# Mutating a minibinder against a putative serine/threonine protein kinase

The target was a putative non-specific serine/threonine protein kinase from Pentapetalae.

Target sequence: MERTWFFLVCCFSIAVAAHTNSNLTTDQSALLALKSRVTSDPNMILTNWSTNTPTCTWIGVTCGANHFRVAVLNLSYMGLTGTIPPDLGNLSFLVELRFANNSFHGHLPEELARLHQLKLIGLAYNSFSGLIPSWFGSLSKLQTFNLTGNQFSGSIPSAIFNLSALEVINLSHNQLSGTSNKPTNKLSGTFIMYTLIFYVIMV

Starting binder sequence: KLIFILEIPGDVNVFIFPLSKEEQEEFMKELNEIIEEFKKEGKKDIEKFFKKLTELFDKYGDKGEKLKKKLEEYKNQ

All structures here were modelled, and every verdict on binding is a prediction from the modelled interface rather than a measurement.

## Mutant 1

Changing the binder's E to Q at position 7, P to G at 9, D to N at 11 and E to I at 37 gave a poorer predicted binder. E7 had paired with target I197 and hydrogen-bonded to the G178 backbone, P9 had rested on T195, and D11 had bonded to the H173 backbone. Position 37 had no lasting contact. The mutant could not be placed reliably, perhaps because glycine loosened the loop between the binder's strands.

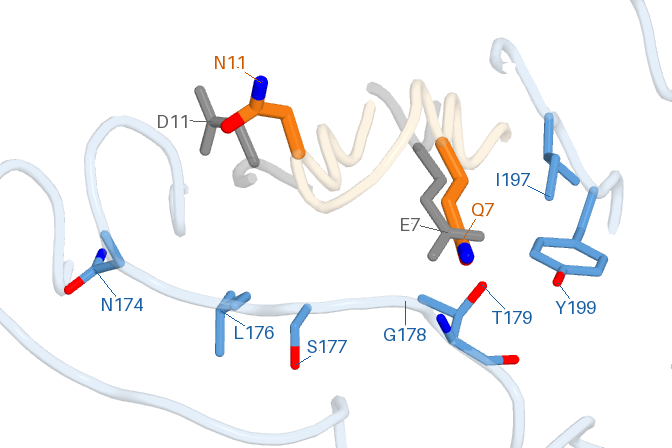
E to Q at 7 and D to N at 11, overlaid on the earlier pose near target G178, I197 and N174, with old side chains gray, new ones orange and target residues blue. Throughout, dashed lines are the polar contacts of just the one model drawn; the text counts only contacts that most of the models share.

## Mutant 2

With F to I at position 4, I to N at 5, E to V at 7 and I to K at 8, the design was a poorer predicted binder and had no dependable pose. All lay in the binder's first strand, where F4 had covered target F198 and V200, and I5 had met F161 and Y199. A polar asparagine probably suited that aromatic surface badly. The starting sequence remained the working design.

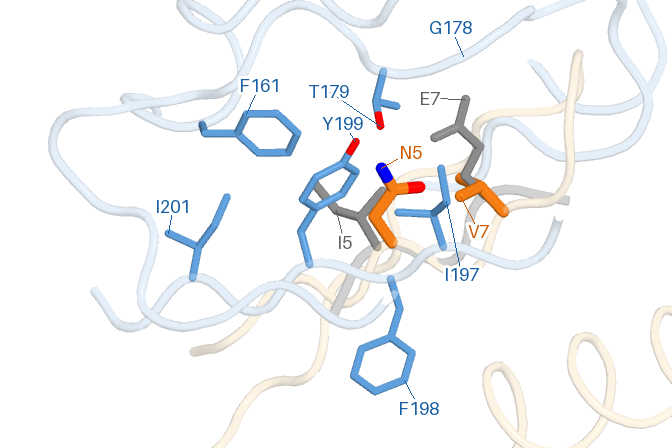
E to V at 7 and I to N at 5, overlaid on the earlier pose near target F161, I197 and Y199.

## Mutant 3

E to R at position 7 with K to W at 70 made a poorer predicted binder. Arginine reversed the charge beside target G178 and I197, while tryptophan added bulk to the binder's third helix, where lysine had only grazed target S172. No convincing complex emerged to separate these effects.

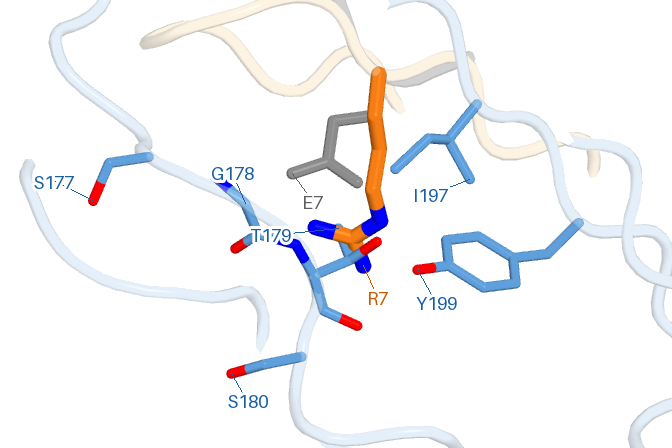
E to R at 7, overlaid on the earlier pose near target S177, G178 and I197.

## Mutant 4

I to Y at position 3 and K to E at 66 produced a far better predicted binder, which became the working design. Binder Y3 kept isoleucine's contact with target F161 and its backbone pairing with I201, and also reached V203. Binder I5 gained a contact with target I201. Position 66 stayed off the interface, so the broader aromatic side chain was the likelier cause, though it was not tested alone.

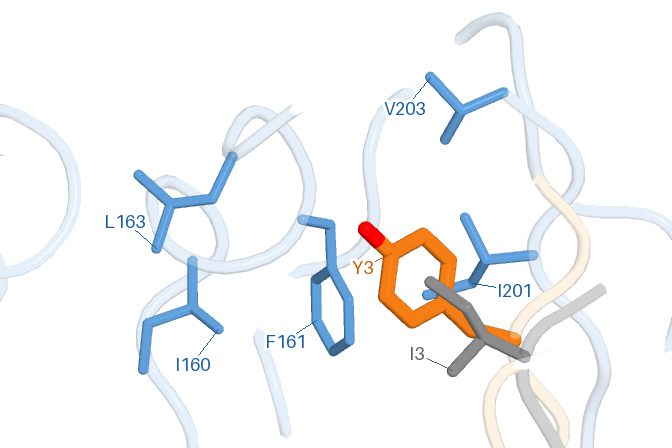
I to Y at 3, with target F161, I201 and V203.

## Mutant 5

The mutant carrying L to F at position 31 and K to E at 43 was a poorer predicted binder and was dropped. In the binder's first helix, residue 31 traded target F198 for N185 and V200, while loop residue E43 merely brushed target L187 and S188. Despite some new contacts, binder I35 lost target F198, F38 lost M193, and Q24 lost its hydrogen bond to V203, suggesting a less well seated helix.

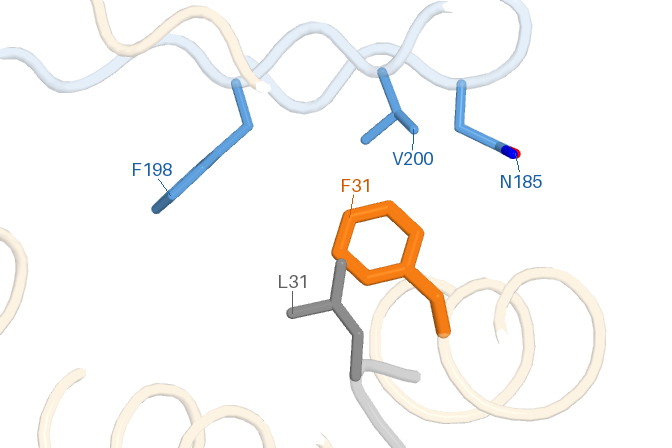
L to F at 31, with target N185, F198 and V200.

## Mutant 6

A lone mutation, I to M at position 16, yielded a better predicted binder and was kept. This second-strand residue held on to target L166 and E167 but gave up I169, and binder K70 gained a hydrogen bond to target H173. Flexible methionine may have fitted more comfortably than branched isoleucine, but the contacts did not clearly explain the gain.

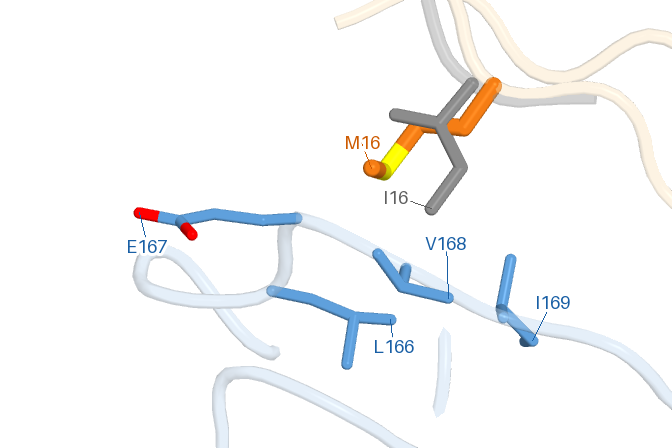
I to M at 16, with target L166, E167 and I169.

## Mutant 7

Combining K to M at position 1 with D to T at 11 gave a far poorer predicted binder, without a trustworthy pose. Binder K1 had hydrogen-bonded to the backbone of target L163, S164 and L166, which a methionine side chain cannot do in the same way. The mutant also replaced the aspartate that had engaged target S172 and H173, so either loss could have mattered.

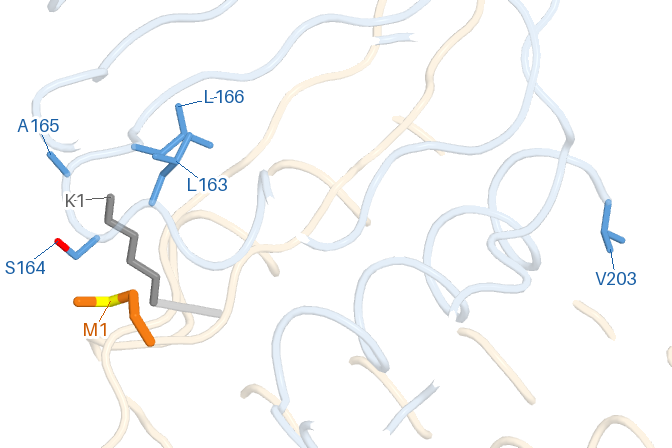
K to M at 1, with target L163, S164 and L166.

## Mutant 8

V to T at position 12 and F to L at 50 left a poorer predicted binder. Binder T12 kept target L176 and added a hydrogen bond to its backbone, but lost S177. In the second helix, F50 had covered target M193 and L196, whereas leucine scarcely reached M193. Binder F38 also lost target F191. The thinner hydrophobic packing probably outweighed the new polar contacts.

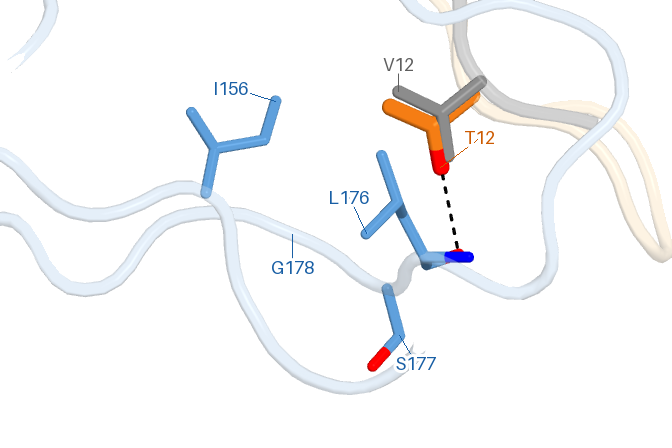
V to T at 12, with target L176 and S177.

## Mutant 9

Together, F to M at position 4, E to Q at 7, I to K at 46 and Y to W at 74 made a better predicted binder, and all were carried forward. Binder M4 retained target F198 and V200. Q7, whose amide can both donate and accept hydrogen bonds, gained packing and a bond with target Y199. W74 added a hydrogen bond to target T195 and packed against Y194 and L196, while K46 largely withdrew from M193 and Y194. Target F198 exchanged binder L31, I35 and F49 for L6 and L53. No single mutation could take the credit, and Q7 had also appeared in mutant 1.

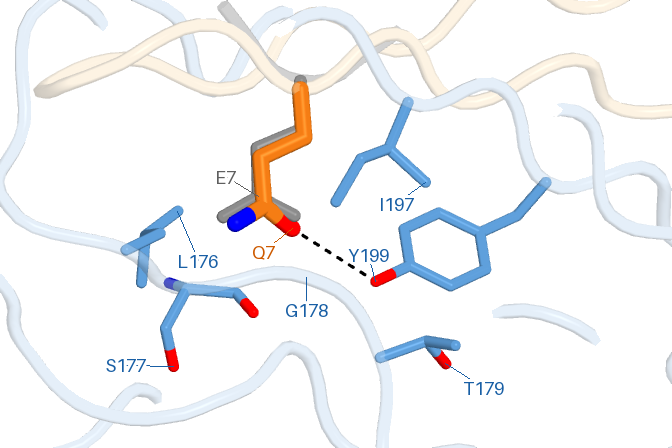
E to Q at 7, with target S177, I197 and Y199.

## Mutant 10

A far poorer predicted binder resulted from L to H at position 2 and Y to D at 3. Binder L2 had lain against target V200 and M202, and Y3 against F161 and V203. The pose became uncertain, plausibly because polar groups are costly to bury on such nonpolar surfaces.

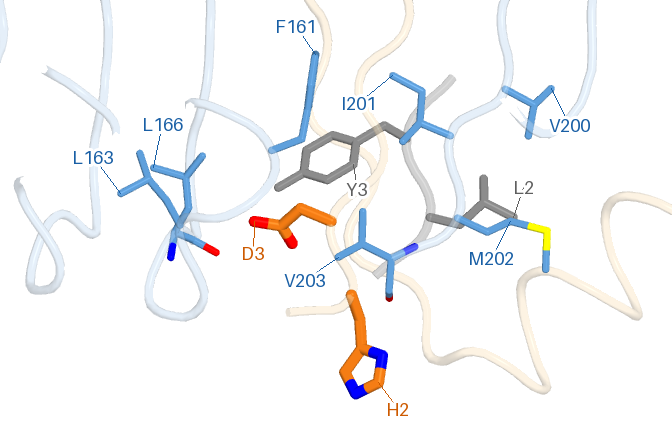
L to H at 2 and Y to D at 3, overlaid on the earlier pose near target F161, V200, M202 and V203.

## Mutant 11

With M to L at position 4, I to E at 5, Q to V at 24 and K to P at 46, the design was a far poorer predicted binder. No reliable complex was found. Glutamate put a charge where binder I5 had met target F161 and Y199, echoing mutant 2. Valine could not make Q24's side-chain hydrogen bond to target V203, and proline may have disturbed the binder's second helix.

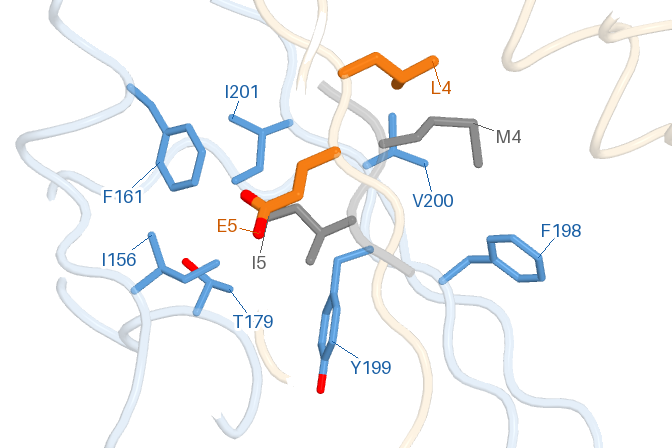
I to E at 5 and M to L at 4, overlaid on the earlier pose near target F161, F198, Y199 and V200.

## Mutant 12

Reverting Y to I at position 3 and W to Y at 74 produced a far poorer predicted binder with no settled pose. The larger residues had covered target F161 and V203 at one end of the interface, and Y194 and L196 at the other. The starting design had docked with the smaller pair, so their effect seemed to depend on the intervening mutations.

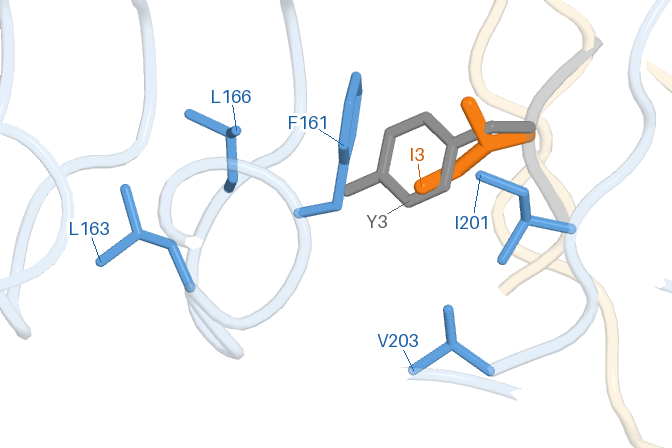
Y to I at 3, overlaid on the earlier pose near target F161, I201 and V203.

## Mutant 13

D to N at position 11 plus Q to R at 24 gave a far poorer predicted binder. Binder N11 still bonded to the target H173 backbone but lost S172. R24 kept target M202 but lost the hydrogen bond to V203, and binder L71 slipped off target L196. These modest losses did not fully account for so large a drop.

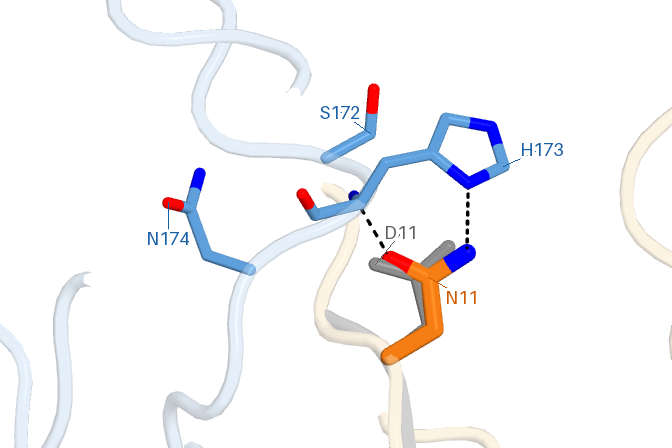
D to N at 11, with target S172, H173 and N174.

## Mutant 14

After E to R at position 73, the design was neither a better nor a poorer predicted binder, and the mutation was not kept. Arginine in the binder's third helix hydrogen-bonded to target H173, which glutamate had hardly reached. Such a peripheral bond may gain little over bonding to water.

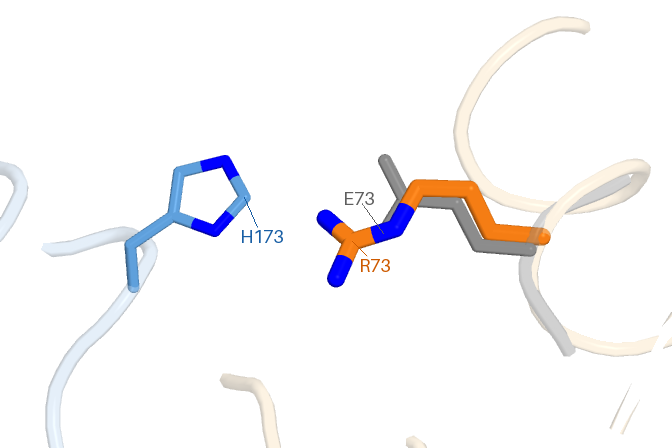
E to R at 73, with target H173.

## Mutant 15

P to K at position 18 and L to F at 31 yielded a better predicted binder, and both were kept. Binder loop residue 18, previously without a steady contact, formed a salt bridge with target E167. L31 had only skimmed target V200, whereas F31 packed against F191 and F198. It had sat differently in mutant 5, so its value may have depended on its surroundings, or K18 may have supplied the gain.

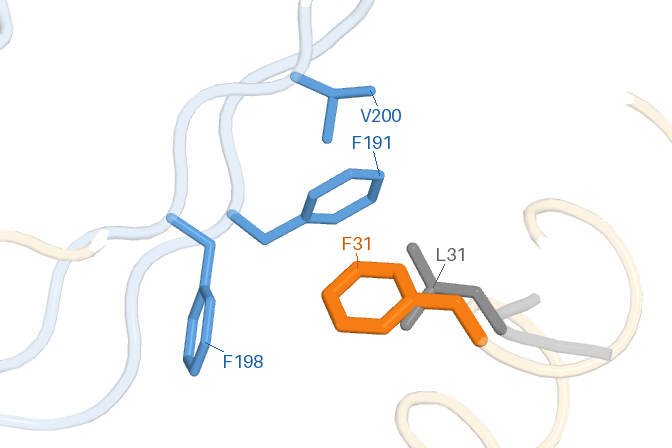
L to F at 31, with target F191, F198 and V200.

## The final design and what the target wants

Mutant 15 was the best design overall, a far better predicted binder than the start, with a confidently modelled interface.

Final binder sequence: KLYMILQIPGDVNVFMFKLSKEEQEEFMKEFNEIIEEFKKEGKKDKEKFFKKLTELFDKYGDKGEELKKKLEEWKNQ

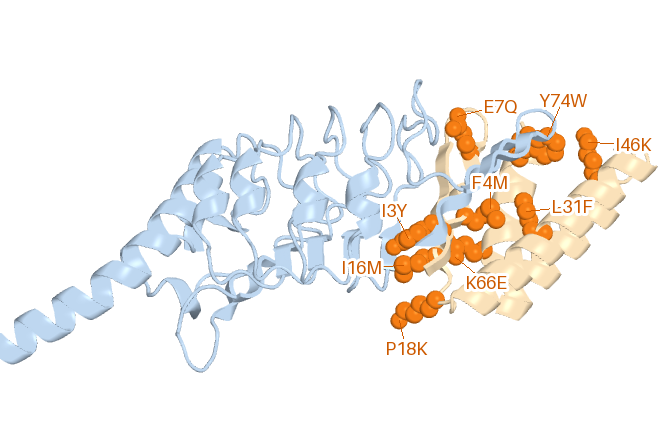
The final complex, with the target pale blue, the binder pale orange and side chains that differ from the start as orange spheres.

The predictions favored a first binder strand paired with the target's I197 to V203 backbone and lined with nonpolar side chains: leucine at 2, tyrosine at 3, methionine or phenylalanine at 4, and isoleucine at 5. Methionine at 16 suited target L166 and E167. Aromatic residues at binder positions 31, 50 and 74 covered the target patch from F191 to F198.

Around that core, the favored designs had polar partners: binder K1, D11 and Q24 for exposed target backbone, Q7 for target Y199, and K18 for target E167. Most of these preferences came from combined mutations and remain inferences. The predictions argued against polar residues at binder positions 2, 3 and 5, against shrinking the aromatics at 3, 50 and 74, and against replacing K1, D11 or Q24. An extra peripheral hydrogen bond alone brought no predicted benefit.